Q: The starting design is an antibody Fv against an acyltransferase from Bacillota. How does it sit?

Target: MGVVSKIIDRVARRNPIEYARKLGVKVGNECRFTGNPGWGSEPWLIQIGNHVLLSSDIKFITHDAATFLFRDTEAYKNVFKFAPIVIQDNCFIGMRATILPGVEIGLNSIVAAGSVVTRSVPPGEVWGDCPKTRII

Starting design: VH: EVQLVQSGAEVKKPGESLKISCKGSGYDFDDYAIGWVRQMPGKGLEWMGMIFPIKSKTYYSEKFKVQVTISADKSISTAYLQWSSLKASDTAMYYCARSEISEGRSADYWGQGTLVTVSS VL: DIVMTQTPLSLSVTPGQPASISCRSSQSVSFSSLFNYLHWYLQKPGQSPQLLIYEVSNRFSGVPDRFSGSGSGTDFTLKISRVEAEDVGVYYCMQSFIIPVTFGQGTKVEIK

The two are predicted to dock like this:
């Protein structure tokens, strides 16, 4: 592929919502992405609702690589967990957040910057998943 | 109307290269993936891989990953399936099909098929 | 890989009678109204496959209403309320949830 093809791809990325839709992400209306999220290997498993703001450096993980450390056992060899991800309407996702497989972020929710979202977020919640602190 | 038109039947010898085509019309080529499906004589359907028009992103079945190359030329709305060295076991009918890129990813419209015969 | 298992593999039906085809996946391919990755195809003799039912239960454009799909999770069914001569061919289920996309073995439907 030549330089022209690379330029065309870069221009397509300047409209991050259209870019996501062309990768297979279902994106609702009146959304704003302040960067290009990392959609992972299975973008078609991701749905973004209406009025969702995705901040910069968001990462979606559609299959769980957490078992990688244990794959050398017979029980976990070649095991991957795949699951859809949903962000419901009127959500704000803070910069550098990571959303794991099977997570649904409920209506009107806020995910704090830098969070790793390991479980679904009930509607109207502010999620700050810092493993060392807030669970107490 | 949506149509996928494939290149004509091919008769080849083992070791020869081949590139078959699938031209889409009646829709925006960038909005759909193109998948390739093999049907060996008297057998069922086998998904080989697909190409997303954006960035020419390709996915392969592991079985076919080293055997074929899938590509596309968006400027003429055409996808390709290519072998560098055919084997007699590549004798089959090959279909292209367009798939929704978003939710569901059904293969909604199919080409007419390209019969590839590889014999010594 | 997700294995798709169809039953029966062959079906001989008297015209006008119902037919039912089962498809079972080795893991879930339908989760909710939003995430349905199970589809049904018909390949008539000498023809390309054609989409019948997408996302478990939606009839594709031009497909007669005698065809219906149902199911969830790992268990899916295609029903033909009254089989007609033009319905002969091989029926396949397909999952598009993960790569590689996989088909069932096919169910050959014939008229008695």
């Amino acid at each position: 592929m030549g330089v022209v093809s690379k330029i065309i791809d870069r221009v397509a990325r300047r409209n991050p919502i259209e870019y996501a839709r062309k990768l297979g992400v279902k994106v609702g209306n009146e959304c704003r992405f302040t960067g290009n999220p990392g959609w992972g290997s299975e973008p078609w498993l991701i749905q973004i609702g209406n009025h969702v703001l995705l901040s910069s450096d968001i990462k979606f993980i559609t299959h769980d690589a957490a078992t990688f450390l244990f794959r050398d056992t017979e029980a976990y060899k070649n095991v991957f967990k795949f699951a859809p991800i949903v962000i419901q309407d009127n959500c704000f996702i803070g910069m550098r957040a990571t959303i794991l497989p099977g997570v649904e972020i409920g209506l009107n929710s806020i995910v704090a910057a830098g969070s790793v979202v390991t479980r679904s977020v009930p509607p109207g919640e502010v999620w700050g998943d810092c493993p060392k602190t807030r669970i107490i | 109307e949506v149509q996928l038109v494939q290149s004509g039947a091919e008769v080849k010898k083992p070791g020869e290269s081949l590139k078959i085509s699938c031209k889409g019309s009646g829709y925006d080529f960038d909005d759909y993936a193109i998948g390739w499906v093999r049907q060996m004589p008297g057998k069922g359907l086998e998904w080989m891989g697909m190409i997303f028009p954006i960035k020419s992103k390709t996915y392969y079945s592991e079985k076919f990953k080293v055997q074929v190359t899938i590509s596309a030329d968006k400027s003429i709305s055409t996808a390709y399936l290519q072998w560098s060295s055919l084997k007699a076991s590549d004798t089959a009918m090959y279909y292209c099909a367009r798939s929704e890129i978003s939710e569901g990813r059904s293969a909604d419209y199919w080409g007419q098929g390209t019969l590839v015969t590889v014999s010594s | 890989d997700i294995v798709m298992t169809q039953t029966p593999l062959s079906l001989s039906v008297t015209p006008g009678q119902p037919a039912s085809i089962s498809c079972r996946s080795s893991q879930s391919v339908s989760f909710s109204s939003l995430f349905n990755y199970l589809h049904w195809y018909l390949q008539k003799p000498g023809q390309s496959p054609q989409l019948l039912i997408y996302e478990v239960s939606n009839r594709f454009s031009g497909v007669p209403d005698r065809f219906s799909g149902s199911g969830s999770g790992t268990d899916f069914t295609l029903k033909i309320s009254r089989v007609e001569a033009e319905d002969v061919g091989v029926y396949y289920c397909m999952q598009s949830f993960i790569i590689p996309v996989t088909f069932g073995q096919g169910t050959k439907v014939e008229i008695k």

A: All structures and outcomes here are model predictions, not experimental measurements. Numbering runs sequentially along each chain, without an antibody numbering scheme.

VL Phe31, Phe35, Phe97 and Ile98 cover a hydrophobic patch formed by target Leu45, Phe82, Pro84 and Val86. Both chains surround target Trp44, while CDR-H2 of VH lies against the target helix carrying Tyr19, Lys22 and Leu23. This design is the first reference, and any candidate that improves on the reference replaces it.

Q: What does VH I101L + VL F97R do?

A: The model finds this candidate far less likely to bind, and cannot place it reliably. VH Ile101 originally touches target Lys22 and Gly24, and VL Phe97 rests on target Leu45, Phe82 and Pro84. Burying a charged arginine there is plausibly costly, but the mutations' effects cannot be separated.

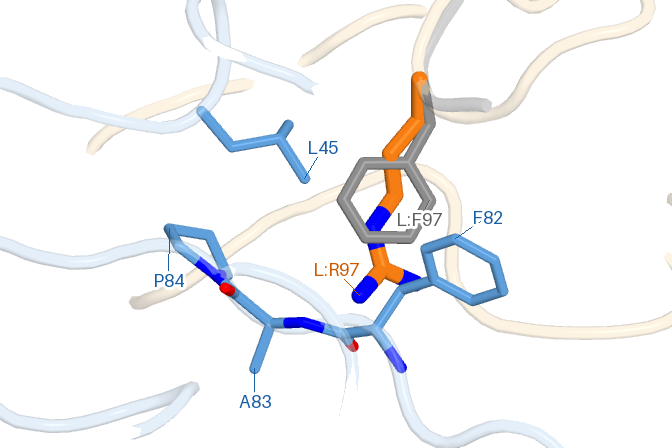
VL F97R is overlaid on the earlier pose near target Leu45, Phe82 and Pro84, with the old side chain gray, the new one orange and target residues blue. In every panel, a dashed line is a polar contact in that particular model; the text counts only contacts that most of the models share.

Q: What about VH F52N?

A: It is more likely to bind, by the model, and becomes the reference. Phenylalanine lies against target Leu23 and Trp44, whereas asparagine only grazes Lys22. Some neighbouring VH packing also goes, but VH Ser102 gains hydrogen bonds with target Gly24 and Lys26. The smaller residue may let CDR-H3 settle against that loop.

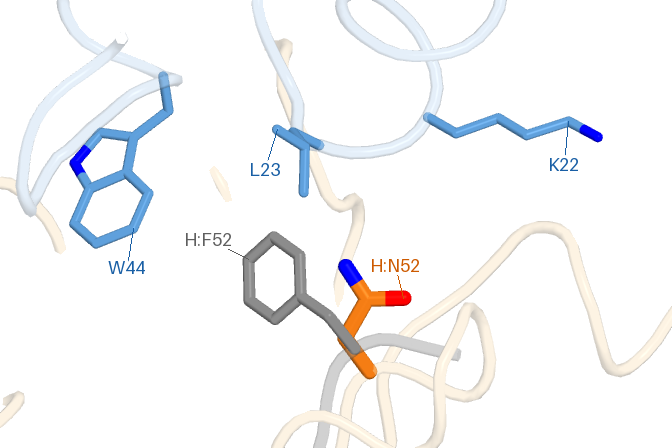
VH F52N is shown with target Lys22, Leu23 and Trp44.

Q: And VH I101K?

A: The predicted likelihood of binding is about the same, so the reference stays. Isoleucine now only brushes the target, while lysine hydrogen-bonds to the backbone of target Lys22, and VH Glu103 gains a salt bridge with target Lys26. VH Ser102 loses its hydrogen bonds, which may cancel those gains.

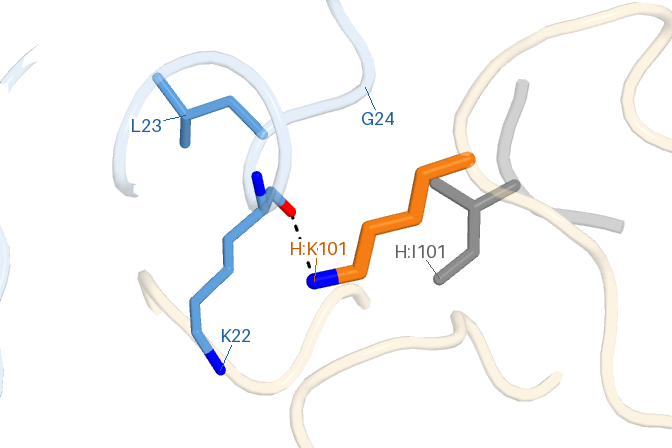
VH I101K appears beside target Lys22, Leu23 and Gly24.

Q: How does VL I98Q fare?

A: By the model, it is less likely to bind. Isoleucine sits against target Phe82, which glutamine scarcely reaches. A polar amide probably suits that aromatic ring poorly, and new contacts from VH do not compensate.

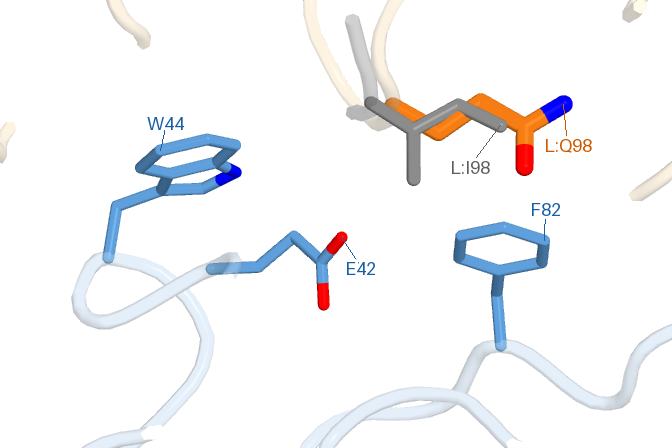
VL I98Q is drawn with target Glu42, Trp44 and Phe82.

Q: What happens with VL F97L?

A: Binding becomes less likely in the prediction. Leucine keeps the backbone hydrogen bond to target Trp44 and the contact with Leu45, but loses Phe82 and Pro84. VH Ser102 also lets go of the target. Leucine seems too small to span the patch, despite being hydrophobic.

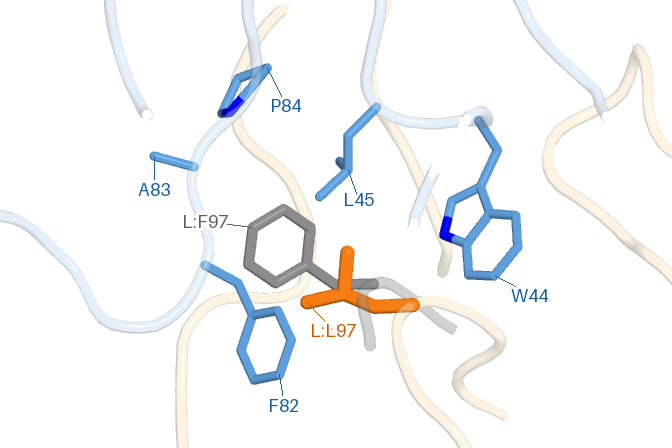
VL F97L is shown among target Trp44, Leu45, Phe82 and Pro84.

Q: And VH I101D?

A: This candidate is far less likely to bind, by the model. Isoleucine's light contact with target Lys22, Leu23, Gly24 and Trp44 gives way to no dependable pose. Since lysine is tolerated, the trouble may be a short, negative side chain near the backbone carbonyls at the helix end.

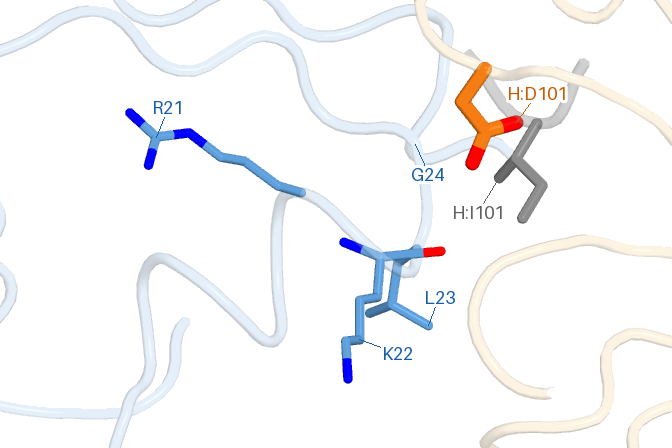
VH I101D appears near target Arg21, Lys22, Leu23 and Gly24.

Q: What comes of VH D30T + I101K?

A: The model rates it about as likely to bind as the reference, and neither mutation is kept. VH Asp30 has no stable contact in the reference, and threonine only skims target Lys22. VH Lys101 again bonds to that residue's backbone while VH Ser102 loses its hydrogen bonds, apparently another even trade.

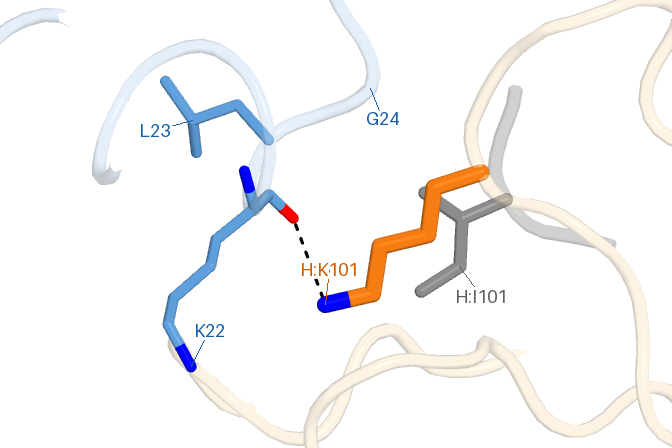
VH I101K is drawn with target Lys22, Leu23 and Gly24.

Q: How about VL F97W?

A: Predicted binding is far less likely, with no convincing placement. Phenylalanine fits across target Leu45, Phe82 and Pro84, where tryptophan's larger ring system may not fit. Together with leucine, this suggests a narrow preference for size and shape.

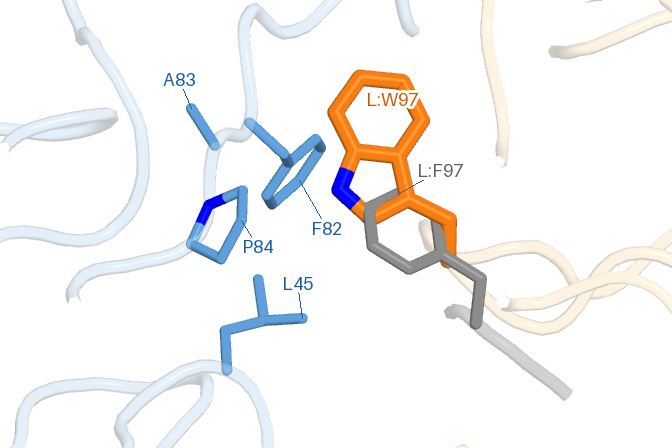
VL F97W is shown with target Leu45, Phe82 and Pro84.

Q: What does VH I54L + VL Y37W give?

A: A candidate far less likely to bind, by the model, and without a reliable pose. In the reference, VH Ile54 touches target Lys22. VL Tyr37 lies against target Trp44 and Leu45, hydrogen-bonding to Lys26 and the Trp44 backbone. Tryptophan adds bulk and lacks the hydroxyl, which could disrupt this, though either mutation may be responsible.

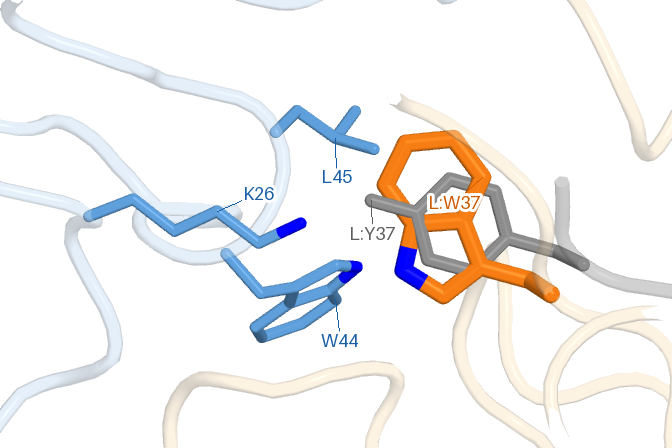
VL Y37W appears beside target Lys26, Trp44 and Leu45.

Q: And VH I101L + VL F35P?

A: The model makes binding far less likely and settles on no trustworthy arrangement. VH Ile101 contributes little contact, but VL Phe35 covers target Lys26, Leu45, Pro84 and Val86. Proline removes that aromatic surface and may distort CDR-L1. Still, VH I101L is not seen alone, so it cannot be cleared.

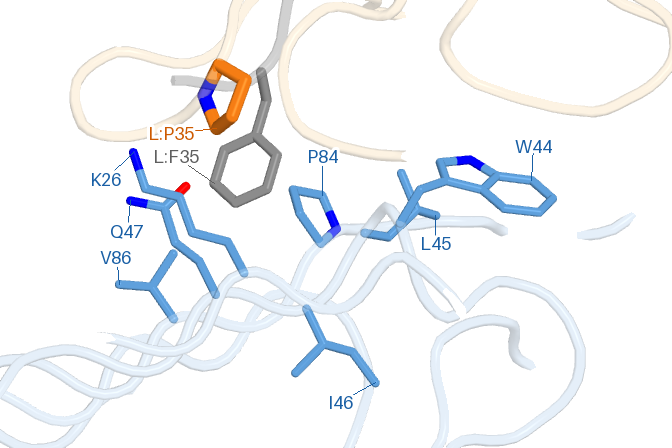
VL F35P is drawn among target Lys26, Leu45, Pro84 and Val86.

Q: What about VH K55I + VL I99V?

A: This pair is more likely to bind, by the model, and joins VH F52N in the reference. VH Lys55 has a salt bridge to target Asp9 and a hydrogen bond to Tyr19, but sits near the target's positive Arg13. Isoleucine exchanges these for packing against target Leu23. VL Val99 touches target Trp44 as isoleucine does.

VH Asn52 also gains a hydrogen bond to the backbone of target Lys22, and VH Tyr59 returns to target Trp44. Less repulsion and better packing could explain the gain, but neither mutation is isolated.

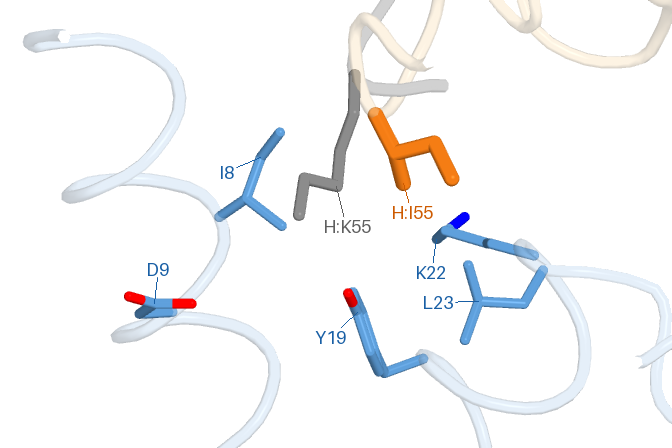
VH K55I is shown with target Asp9, Tyr19, Lys22 and Leu23.

Q: How does VH I55W + VL L34T compare?

A: It comes out less likely to bind in the model. Tryptophan leaves target Leu23 for Ile8, Ala12 and Lys22, while threonine touches target Lys26 in place of leucine's contact with Gln47. Either shift could weaken the fit, and the contacts do not say which.

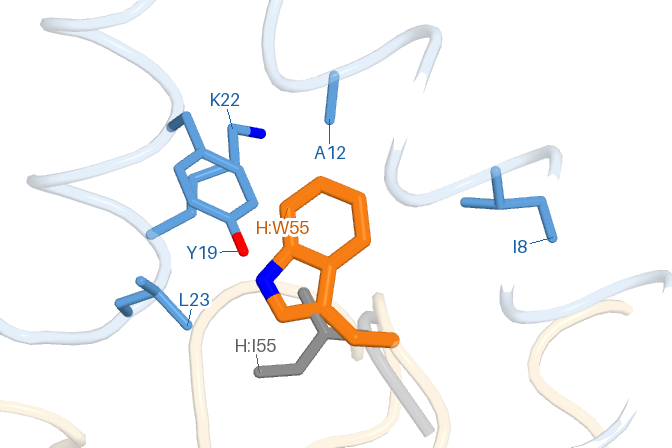
VH I55W appears near target Ile8, Ala12, Lys22 and Leu23.

Q: And VL F31Y?

A: By the model, binding is more likely, so this becomes the reference. The ring stays on target Pro84 and gains a hydrogen bond to the backbone of target Phe82. The added hydroxyl seems to supply a polar anchor without sacrificing packing. VH Ser102 also gains a hydrogen bond to target Lys26.

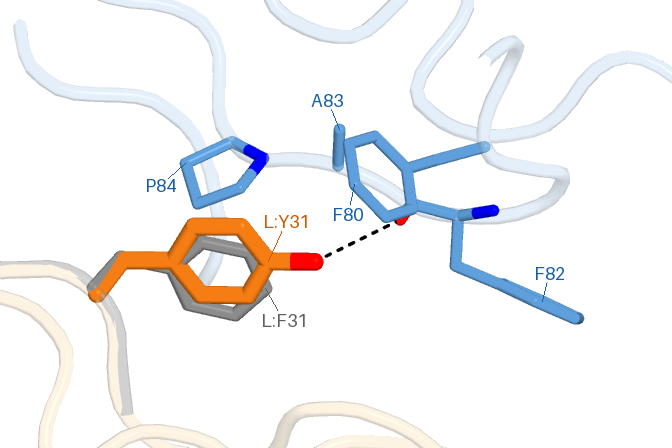
VL F31Y is drawn with target Phe80, Phe82 and Pro84.

Q: What does VH S102Q do?

A: It lowers the predicted likelihood of binding. Serine hydrogen-bonds to target Lys26 and the Gly24 backbone, whereas glutamine reaches the backbones of target Arg21 and Val25. The longer side chain may cost more to hold still, or its bonds may be less well placed.

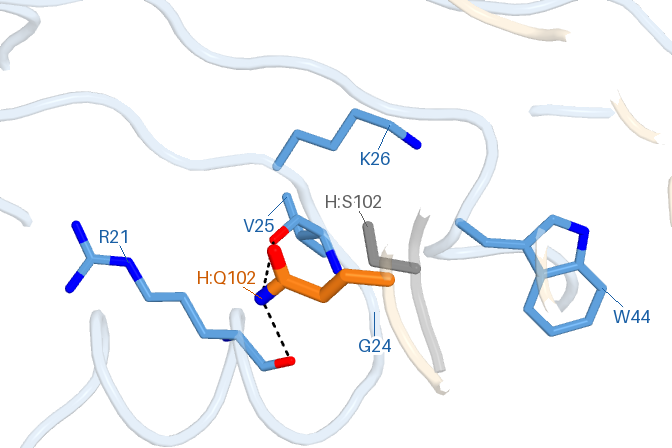
VH S102Q is shown beside target Arg21, Gly24, Val25 and Lys26.

Q: And VH S102Q + VL Y31F?

A: The model judges it less likely to bind than the reference. Glutamine again trades serine's bond to target Gly24 for bonds to Arg21 and Val25, though its backbone bonds to target Lys26. Phenylalanine keeps target Pro84 but loses the bond to Phe82. The single mutations suggest that both changes are unfavorable.

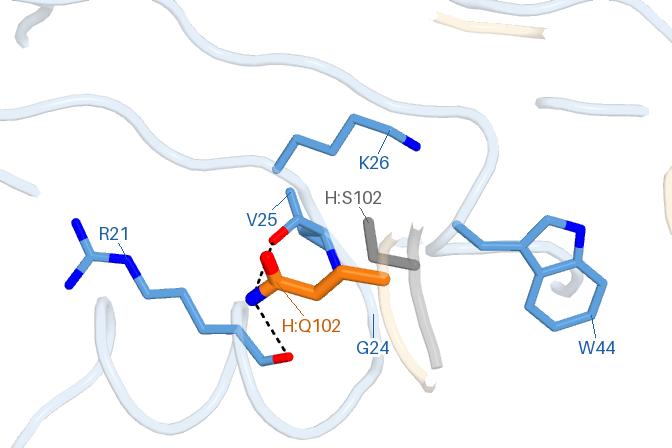
VH S102Q appears with target Arg21, Gly24, Val25 and Lys26.

Q: Which design is best overall?

A: The one carrying VH F52N + K55I and VL F31Y + I99V. By the model, it is far more likely to bind than the start, although confidence in its interface is moderate.

Final design: VH: EVQLVQSGAEVKKPGESLKISCKGSGYDFDDYAIGWVRQMPGKGLEWMGMINPIISKTYYSEKFKVQVTISADKSISTAYLQWSSLKASDTAMYYCARSEISEGRSADYWGQGTLVTVSS VL: DIVMTQTPLSLSVTPGQPASISCRSSQSVSYSSLFNYLHWYLQKPGQSPQLLIYEVSNRFSGVPDRFSGSGSGTDFTLKISRVEAEDVGVYYCMQSFIVPVTFGQGTKVEIK

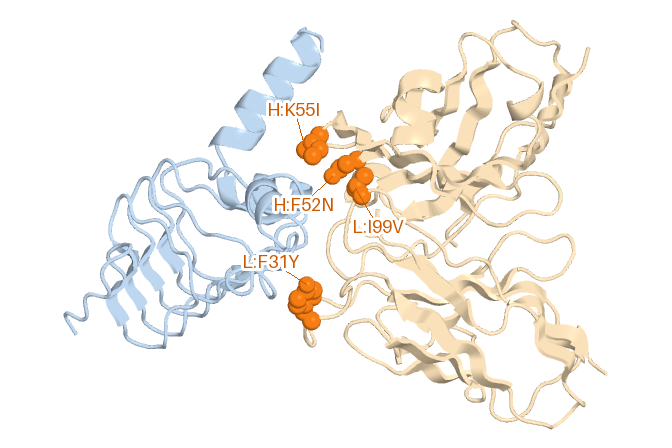
The whole final complex shows the target in pale blue and the binder in pale orange, with side chains that differ from the start as orange spheres.

Q: What does this target want from a binder?

A: The predictions favor closely fitted hydrophobic cover for target Leu45, Phe82 and Pro84: phenylalanine at VL 97, isoleucine at VL 98, and tyrosine at VL 31 for its added backbone bond. VL Phe35 and Tyr37 also appear central, though that evidence comes from paired mutations. VL Val99 and VH Tyr59 and Arg105 help enclose target Trp44.

Along target Lys22 to Lys26, they favor small hydrogen-bonding residues, VH Asn52 and Ser102, probably with a medium-sized hydrophobic residue at VH 55. They argue against aspartate at VH 101, glutamine at VH 102 or VL 98, and a smaller or larger side chain at VL 97.